Phe60 was the most distinctive residue of this site: an aromatic ring on a helix of the target, with Lys56, Lys57 and Lys64 on the same helical face. Whatever bound here had to cover a greasy ring and answer the positive charges around it. Beyond the helix ran a strand edge, residues 70 to 78, where Asp73 and Glu75 offered negative charge and the backbone offered hydrogen bonds.

The target was an acylphosphatase from the Patescibacteria group, possibly one domain of a longer protein. The binder was a nanobody, numbered here sequentially along its chain rather than by an antibody scheme. Every structure and every outcome below was computed by a model; none was measured in an experiment.

Target sequence: MVQQRLEATISGRVQMVMYRDFVQRYARKLGIAGWVQNNDDGTVTVVAVGDPETLKKFEFQLQKGSVGSRVDDVEASYSETKQAEKFYGFEIRF

Starting nanobody: EVQLVESGGGLVQPGGSLRLSCAASGYTVSTANNGWYRQAPGKGREFVAAILWDGDTDYADSVKGRFTISRDNSKNTVYLQMNSLRAEDTAVYYCAAWVELGVIRAYWGQGTQVTVSS

Folding the sequences together gives this model.
Amino acid sequence: MVQQRLEATISGRVQMVMYRDFVQRYARKLGIAGWVQNNDDGTVTVVAVGDPETLKKFEFQLQKGSVGSRVDDVEASYSETKQAEKFYGFEIRF
Amino acid sequence: EVQLVESGGGLVQPGGSLRLSCAASGYTVSTANNGWYRQAPGKGREFVAAILWDGDTDYADSVKGRFTISRDNSKNTVYLQMNSLRAEDTAVYYCAAWVELGVIRAYWGQGTQVTVSS
Repeated sequence: MVQQRLEATISGRVQMVMYRDFVQRYARKLGIAGWVQNNDDGTVTVVAVGDPETLKKFEFQLQKGSVGSRVDDVEASYSETKQAEKFYGFEIRF
Repeated sequence: EVQLVESGGGLVQPGGSLRLSCAASGYTVSTANNGWYRQAPGKGREFVAAILWDGDTDYADSVKGRFTISRDNSKNTVYLQMNSLRAEDTAVYYCAAWVELGVIRAYWGQGTQVTVSS
């Protein structure tokens, strides 16, 4: 299967609520590589590479969110993978 | 234009049942993830149930065994059957969908009130 790249921005009460830990756990469970990072404006960015069907299931988890979070919106886009972009698992970026 | 219109809310006694409907337009429900969230007074919006494009379902622990999500692709409609209702199920219930129209975004309905009171 051809891999795709998902980039998403998550809005709501999504910082300081274990959201990035939740995202990392599900990405690792699904075999997805990439990263998640808090943004200065209170949103969260996720970049993920994987099988398209698996990425769609992962995206659903981004909307569902951690128990302590309130996810108001997830803006997501899918694109081709970038050759220079290499990920060694799924990491939280600071 | 994506639109989600909820219906079926109301006042019901504890132990009773309601069926919520979400009529969708602007996309095909069988190609998207569709779900239900709820928001009680003074609380944040919480996940209730989802049915994914492939038919897989997911439920919050608090509603498992009592609520059933389903869809009717011929009517482009998503349902939430709510049984054994409790006072703590009182909330505004929102239909939600992930729809790809250039970019993938969440869309929300206006909400329908469910009140469980004796």

In the starting design, the binder's Phe47, Ala50, Leu52 and Asp58 lay against the target's Phe60. Asp54 and Asp56 formed salt bridges with Lys57, and Asp58 formed one with Lys64. From the third loop (CDR3), Trp98 met Gln63, Ile104 paired with the strand through its backbone, and Arg105 faced Asp73 and Glu75. This was the first working design, and each later one was compared with the best so far.

### Design 1: A96W + I104H

Both substitutions fell in CDR3. Ala96 had no steady contact with the target. Ile104 packed against the target's Glu59 and Tyr78, and its backbone hydrogen-bonded with that of Ala76. The likely effect of A96W + I104H was that binding would get weaker, so the working design stood. The model did not settle on a pose, so no new contacts could be read. One plausible reason is the loss of a greasy side chain at 104, though the bulky Trp96 came with it and the two were not separated.

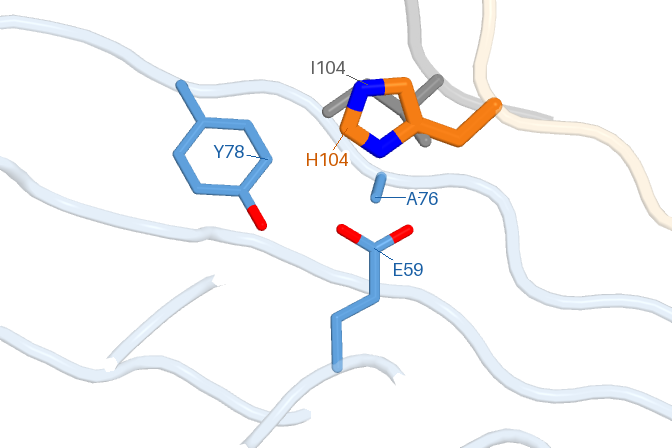
Close-up of I104H, with the old side chain in gray, the new one in orange and the target's Glu59, Ala76 and Tyr78 in blue. The close-ups each come from a single predicted structure, whose polar contacts are dashed; the text follows the consensus of the predictions, so the two can differ.

### Design 2: D56P + D58T

These substitutions sat in CDR2, over the lysine-bearing helix. Asp56 formed a salt bridge with the target's Lys57; Asp58 formed one with Lys64 and also packed on Phe60. On D56P + D58T, the prediction was that binding would go down by a wide margin, and neither change was kept. The new side chains had no reliable placement. Both substitutions removed a negative charge facing a lysine, which probably hurt, but the pair does not show which mattered more.

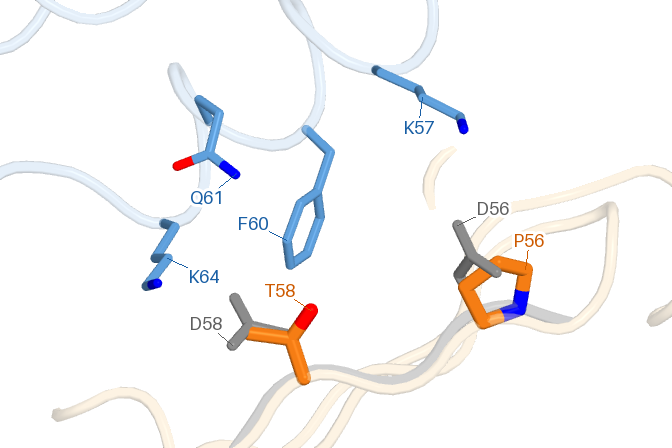
Close-up of D56P and D58T, laid onto the earlier design's pose near the target's Lys57, Phe60, Gln61 and Lys64.

### Design 3: W98Q

Trp98, in CDR3, packed on the target's Gln63 and hydrogen-bonded to it. Here it was replaced alone. For the binder carrying W98Q, the association with the target was predicted to be strongly disfavored relative to the working design, which was retained. No trustworthy arrangement emerged for Gln98. Glutamine can still hydrogen-bond, so the likelier loss is the broad aromatic surface, at least with the rest of the loop as it then was.

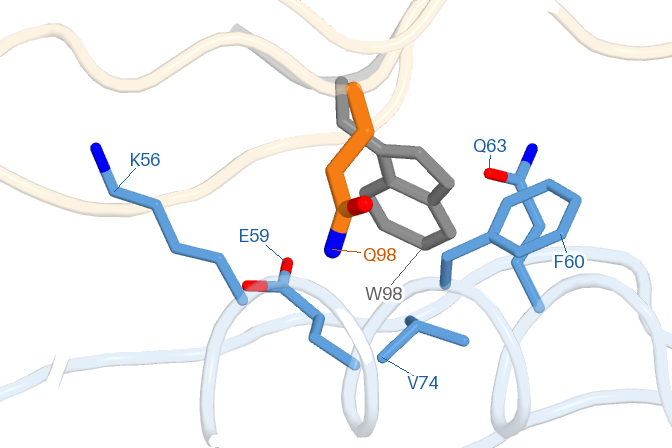
Close-up of W98Q, laid onto the earlier design's pose, with the target's Lys56, Glu59, Phe60, Gln63 and Val74.

### Design 4: D54H + D56E + V103F

Asp54 and Asp56, in CDR2, both formed salt bridges with the target's Lys57. Val103, in CDR3, made only slight contact with Ala76. The likely effect of D54H + D56E + V103F was that binding would get much weaker, and the working design was unchanged. The interface could not be modelled with confidence. D56E preserved the negative charge while D54H gave one up, so weaker pairing with Lys57 is a possible cause; the larger Phe103 is another, and the design cannot tell them apart.

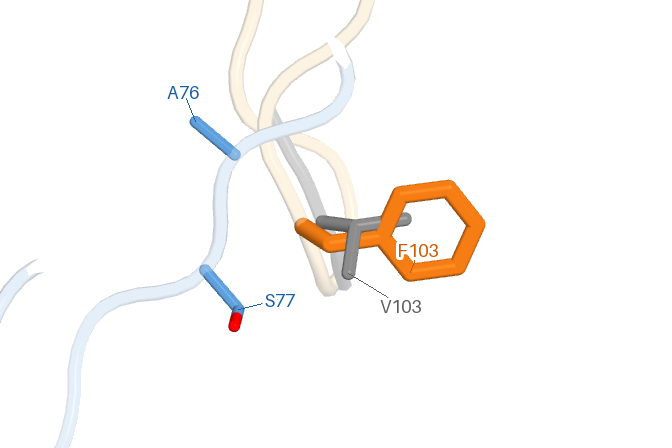
Close-up of V103F, laid onto the earlier design's pose beside the target's Ala76 and Ser77.

### Design 5: R105A

Arg105, in CDR3, formed salt bridges with the target's Asp73 and Glu75 and packed on Glu75. It was the only residue changed. On R105A, the prediction was that binding would go down sharply, so Arg105 was kept. The model gave no dependable pose for the variant. Alanine has neither the charge nor the reach of arginine, and losing the partner of two acidic residues is the simplest explanation.

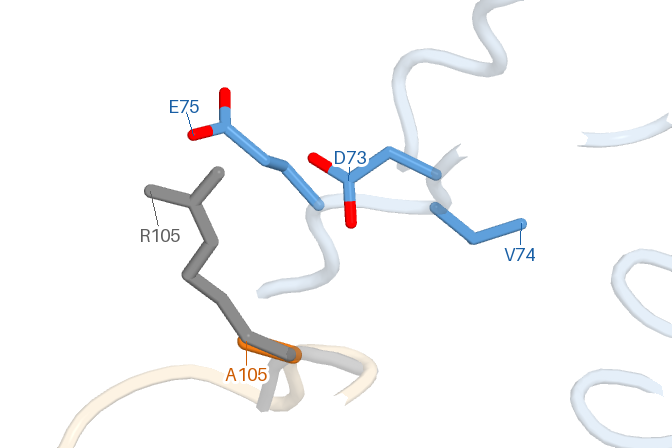
Close-up of R105A, laid onto the earlier design's pose, with the target's Asp73, Val74 and Glu75.

### Design 6: D58E + A106S

Asp58, in CDR2, packed on the target's Phe60 and formed a salt bridge with Lys64. Ala106, late in CDR3, only grazed Gln63, Asp73 and Val74. For the binder carrying D58E + A106S, the association with the target was predicted to be favored over the working design, and both substitutions were carried forward. Glu58 kept the salt bridge with Lys64 and added a hydrogen bond to Gln61. Ser106 hydrogen-bonded to the backbone of Val71 and paired with Asp72 backbone to backbone. Added polar contacts at both positions may explain the gain, but their shares are unknown.

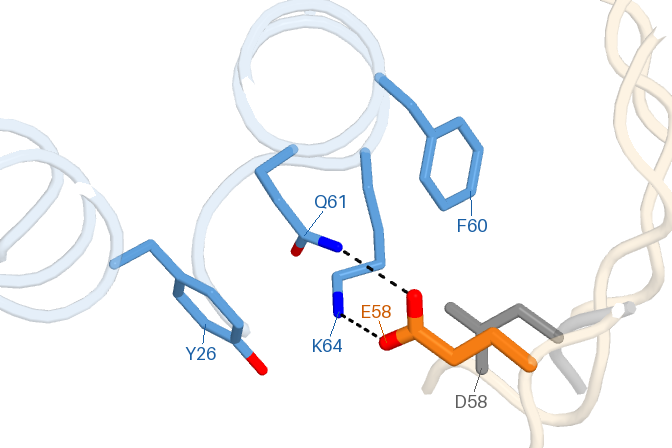
Close-up of D58E with the target's Tyr26, Phe60, Gln61 and Lys64.

### Design 7: E100K

Glu100, in CDR3, had no steady contact with the target. This single substitution reversed its charge. The likely effect of E100K was that binding would get stronger, and Lys100 joined the working design. It made no steady contact either. Elsewhere, Trp98 now packed on the target's Phe60 and hydrogen-bonded to the backbone of Gln63. Those contacts fit the gain, but they do not show how a change at position 100 brought them about.

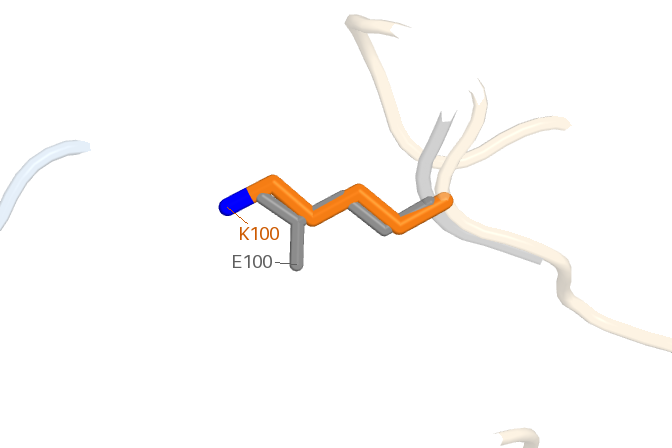
Close-up of E100K, where no target residue lies close enough to be drawn.

### Design 8: R105D + S106D

By now Arg105 packed on the target's Asp73 and formed a salt bridge with it, while Ser106 hydrogen-bonded to the backbone of Val71 and paired with that of Asp72. On R105D + S106D, the prediction was that binding would go down by a large amount, and the working design stayed in place. The new contacts were too uncertain to describe. The pair put two negative charges beside acidic residues of the target, so repulsion is a likely cause, with the share of each substitution unresolved.

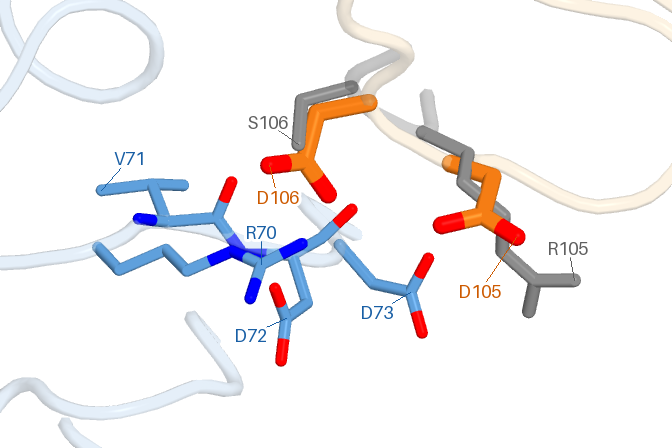
Close-up of R105D and S106D, laid onto the earlier design's pose near the target's Arg70, Val71, Asp72 and Asp73.

### Design 9: N33R + I104V + R105F

Asn33, in CDR1, packed on the target's Phe60 and hydrogen-bonded to Gln63. Ile104 packed on Gln63 and paired with the backbone of Val74, and Arg105 held its salt bridge with Asp73. For the binder carrying N33R + I104V + R105F, the association with the target was predicted to be heavily disfavored relative to the working design, and none of the three was adopted. No firm pose was found. R105F again left Asp73 without a positive partner, a plausible contributor, although N33R also placed new charge near a lysine-rich helix.

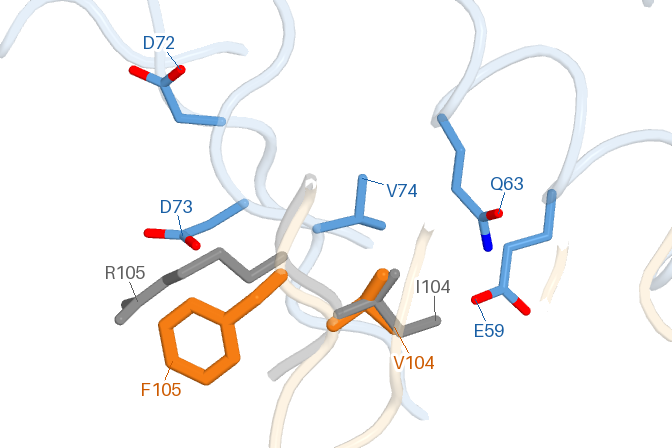
Close-up of I104V and R105F, laid onto the earlier design's pose, with the target's Glu59, Gln63, Asp72, Asp73 and Val74.

### Design 10: L52F + I104P + R105N

Leu52, in CDR2, packed on the target's Phe60. Ile104 packed on Gln63 and paired with the backbone of Val74; Arg105 bridged to Asp73. The likely effect of L52F + I104P + R105N was that binding would get far weaker, so the working design was left alone. The model could not place the variant securely. Proline lacks the backbone N–H that strand-like pairing often uses, and asparagine lacks arginine's charge. Either could have contributed, as could L52F.

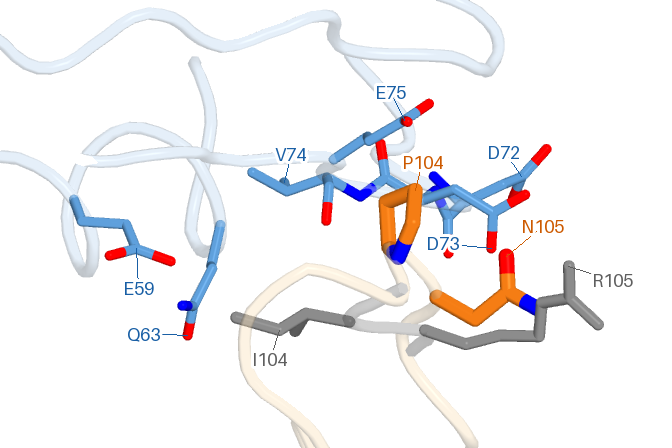
Close-up of I104P and R105N, laid onto the earlier design's pose, with the target's Glu59, Gln63, Asp72, Asp73, Val74 and Glu75.

### Design 11: E58Q + W98N

Glu58 hydrogen-bonded to the target's Gln61 and formed a salt bridge with Lys64. Trp98 packed on Phe60 and Gln63 and hydrogen-bonded to the backbone of Gln63. On E58Q + W98N, the prediction was that binding would go down steeply, and both original residues remained. Neither new side chain could be positioned reliably. The pair removed a charge facing Lys64 and an aromatic ring from Phe60; both losses look costly, but they were not tested apart here.

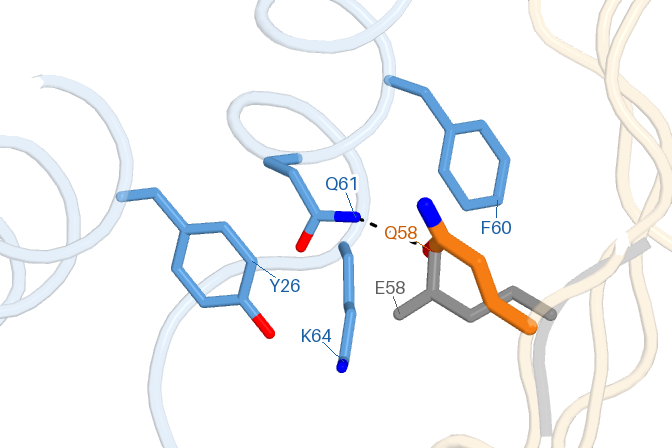
Close-up of E58Q with the target's Tyr26, Phe60, Gln61 and Lys64.

### Design 12: W98Q

The same single substitution was now placed in the improved background, where Trp98 touched the target's Phe60 as well as Gln63. For the binder carrying W98Q, the association with the target was again predicted to be strongly disfavored relative to the working design, and Trp98 stayed. As before, Gln98 found no settled position. The loss of aromatic packing remains the likely reason, so long as the neighboring loop residues are unchanged.

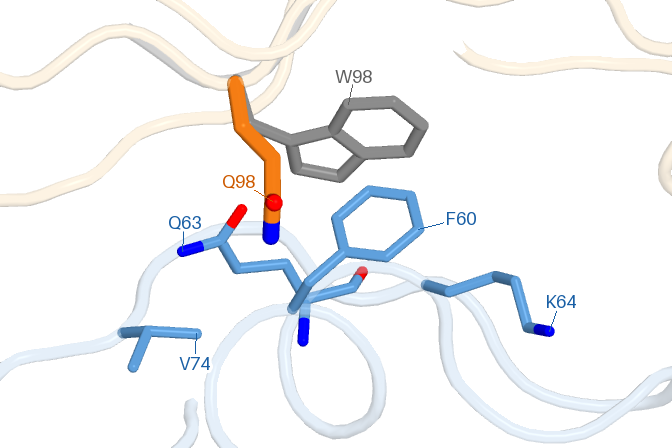
Close-up of W98Q in the improved background, laid onto the earlier design's pose, with the target's Phe60, Gln63, Lys64 and Val74.

### Design 13: W98Q + V103I + I104T

Three CDR3 residues changed together. Trp98 packed on the target's Phe60 and Gln63 and hydrogen-bonded to the backbone of Gln63; Val103 packed on Asp73 and Glu75; Ile104 packed on Gln63 and paired with the backbone of Val74. The likely effect of W98Q + V103I + I104T was that binding would get much stronger, and all three became part of the working design. The binder shifted on the target. Gln98 now hydrogen-bonded to the backbone of Glu59 and Phe60, Thr104 hydrogen-bonded to Glu59 and paired with the backbone of Ala76, and Ile103 packed on Glu75. In CDR1, Thr31 and Asn33 gained hydrogen bonds to Lys56, although Asn33 gave up its contacts with Phe60 and Gln63. Small polar side chains probably suited this new placement, but the share of each substitution is unknown.

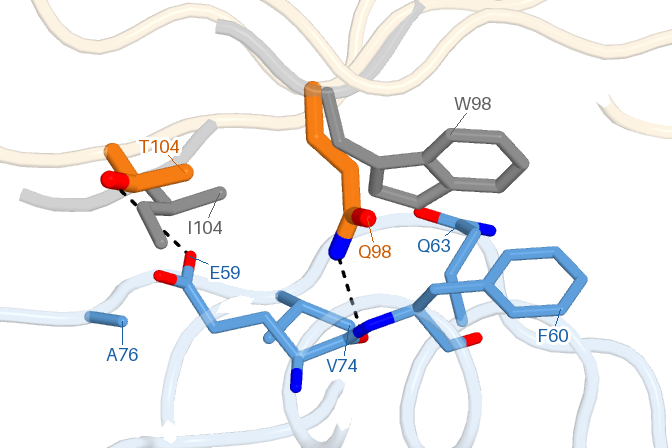
Close-up of W98Q and I104T, the old binder laid onto the new pose, with the target's Glu59, Phe60, Gln63, Val74 and Ala76.

### Design 14: Q98W + K100P + T104I

Gln98 hydrogen-bonded to the backbone of the target's Glu59 and Phe60, Thr104 hydrogen-bonded to Glu59 and paired with Ala76, and Lys100 made only passing contact with Tyr78. On Q98W + K100P + T104I, the prediction was that binding would go down greatly, and the working design was kept. Trp98 returned to Phe60 and Gln63, Ile104 paired again with Val74, and the CDR1 hydrogen bonds to Lys56 disappeared. Losing the polar contacts of the shifted pose is a likely reason, though K100P was not isolated.

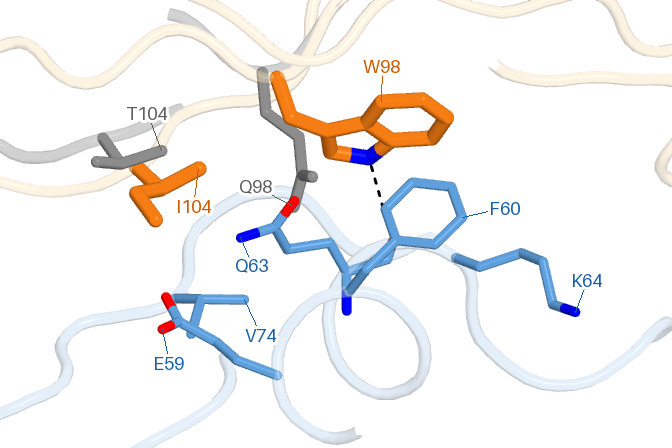
Close-up of Q98W and T104I, the old binder laid onto the new pose, with the target's Glu59, Phe60, Gln63, Lys64 and Val74.

### Design 15: A50P + T104N

Ala50, in CDR2, packed on the target's Phe60. Thr104 hydrogen-bonded to Glu59, paired with the backbone of Ala76 and packed on it. For the binder carrying A50P + T104N, the association with the target was predicted to be disfavored relative to the working design, so neither was taken up. Both new residues reproduced the contacts of the old ones. The losses lay elsewhere: Glu58 left Phe60 and Gln61, and Gln98 lost its hydrogen bond to the backbone of Phe60. The contacts do not show which substitution caused this.

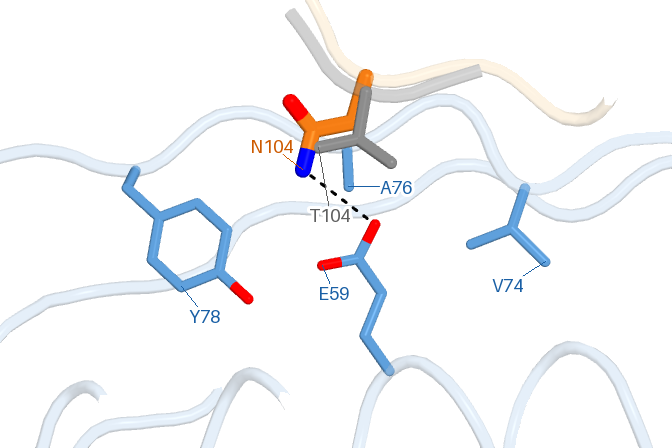
Close-up of T104N with the target's Glu59, Val74, Ala76 and Tyr78.

### Design 16: T31L + E58D + Q98R

Thr31 hydrogen-bonded to the target's Lys56 through its own backbone. Glu58 packed on Phe60, hydrogen-bonded to Gln61 and bridged to Lys64; Gln98 hydrogen-bonded to the backbone of Glu59 and Phe60. The likely effect of T31L + E58D + Q98R was that binding would get much weaker, and the working design did not change. No pose could be relied on. E58D kept the charge on a shorter side chain, while Q98R brought a positive charge to a helix rich in lysines; the cause cannot be assigned among the three.

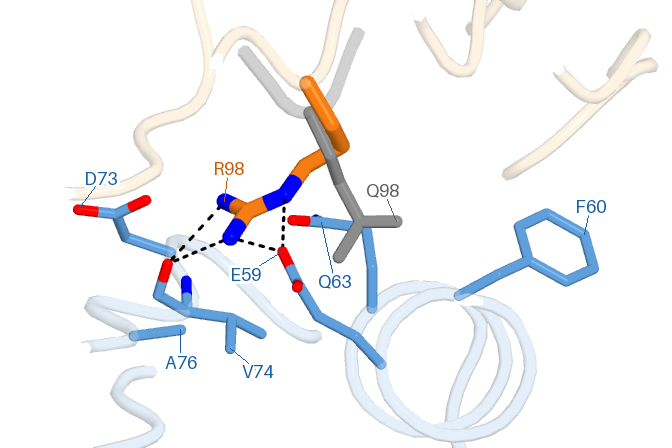
Close-up of Q98R with the target's Glu59, Phe60, Gln63, Asp73, Val74 and Ala76.

### Design 17: D54S + E58F + S106G

Asp54 formed a salt bridge with the target's Lys57, and Glu58 one with Lys64. Ser106 hydrogen-bonded to Gln63 and to the backbone of Val74, with its own backbone bonded to Asp73. On D54S + E58F + S106G, the prediction was that binding would go down severely, and all three original residues were retained. The model offered no credible interface. Two negative charges facing lysines were lost, which probably mattered, though glycine also removed the serine's polar side chain.

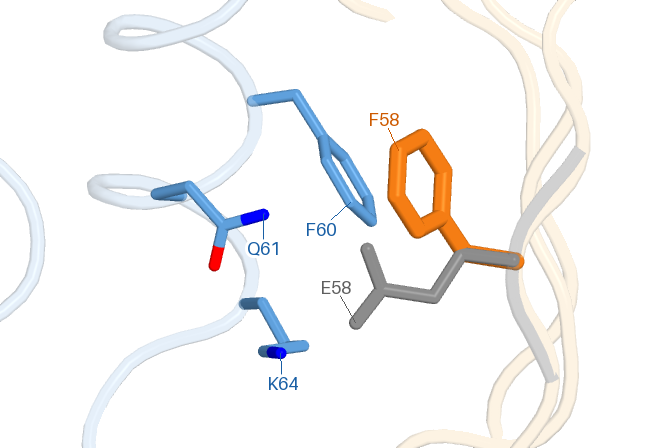
Close-up of E58F, laid onto the earlier design's pose, with the target's Phe60, Gln61 and Lys64.

### Design 18: N33L

Asn33, in CDR1, hydrogen-bonded to the backbone of the target's Lys56. It was changed alone. For the binder carrying N33L, the association with the target was predicted to be strongly disfavored relative to the working design, and Asn33 stayed. Leu33 packed on Phe60, and Gln98 gained a hydrogen bond to Glu59. Against that, Asn33's own hydrogen bond vanished, as did Thr31's to Lys56, Leu52's packing on Phe60 and Trp53's on Glu53. Leucine cannot hydrogen-bond through its side chain, and its new greasy contact apparently did not compensate.

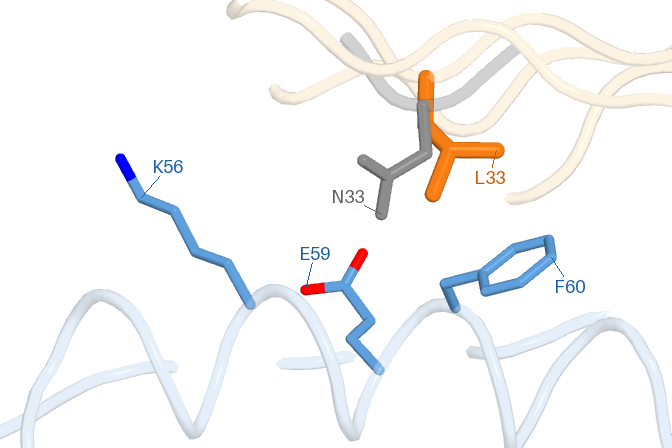
Close-up of N33L with the target's Lys56, Glu59 and Phe60.

### Design 19: L52D + D56Y + Q98K

Leu52 packed on the target's Phe60, Asp56 formed a salt bridge with Lys57, and Gln98 hydrogen-bonded to the backbone of Glu59 and Phe60. The likely effect of L52D + D56Y + Q98K was that binding would get far weaker, and the working design was kept. The predicted placement was too unsure to interpret. The design put a charge against an aromatic ring, took one away from Lys57 and added a positive one near the lysines. Each is unfavorable on simple grounds, but none was isolated.

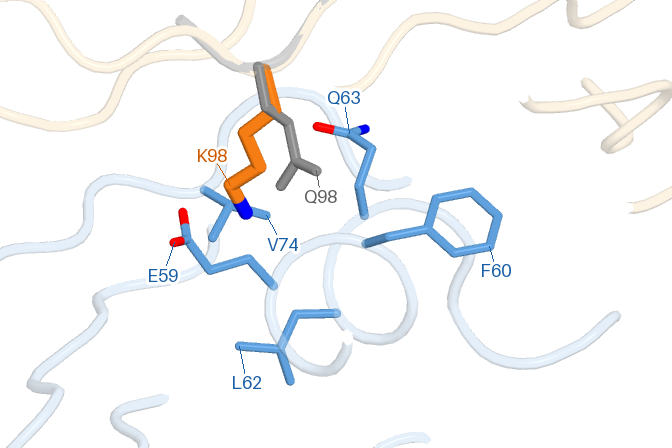
Close-up of Q98K, laid onto the earlier design's pose, with the target's Glu59, Phe60, Leu62, Gln63 and Val74.

### The best design and what the site wants

The best design carried D58E, W98Q, E100K, V103I, I104T and A106S. It was predicted to bind far better than the starting nanobody, with a confidently modelled interface.

Final nanobody: EVQLVESGGGLVQPGGSLRLSCAASGYTVSTANNGWYRQAPGKGREFVAAILWDGDTEYADSVKGRFTISRDNSKNTVYLQMNSLRAEDTAVYYCAAQVKLGITRSYWGQGTQVTVSS

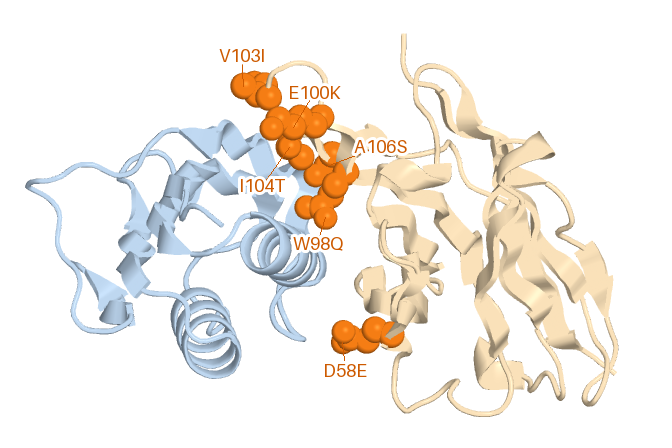
The whole final complex, with the target in pale blue, the binder in pale orange and the side chains that differ from the start as orange spheres.

The predictions favored a binder that covered the target's Phe60 with compact, greasy residues, here Phe47, Ala50 and Leu52, and ringed it with acids. Asp54 and Asp56 answered Lys57, and Glu58 answered Lys64. Every design that removed one of these charges fared worse, though always alongside other substitutions.

On the strand side, position 105 called for arginine, facing Asp73. Alanine alone was predicted to be much worse, and aspartate, phenylalanine and asparagine also failed in combinations. Position 106 did well with serine, a small polar residue, while aspartate and glycine appeared only in losing combinations. In CDR1, Asn33 was worth keeping for its hydrogen bond to the backbone of Lys56, since leucine alone was costly.

Positions 98 and 104 are best treated together. Gln98 failed twice beside Val103 and Ile104, yet belonged to the best design beside Ile103 and Thr104; restoring Trp98 and Ile104, along with K100P, was predicted to be much worse. The advice the predictions support is to keep acids toward the lysines and arginine toward Asp73, to avoid reversing either charge, and to judge a CDR3 substitution in the company of its neighbors.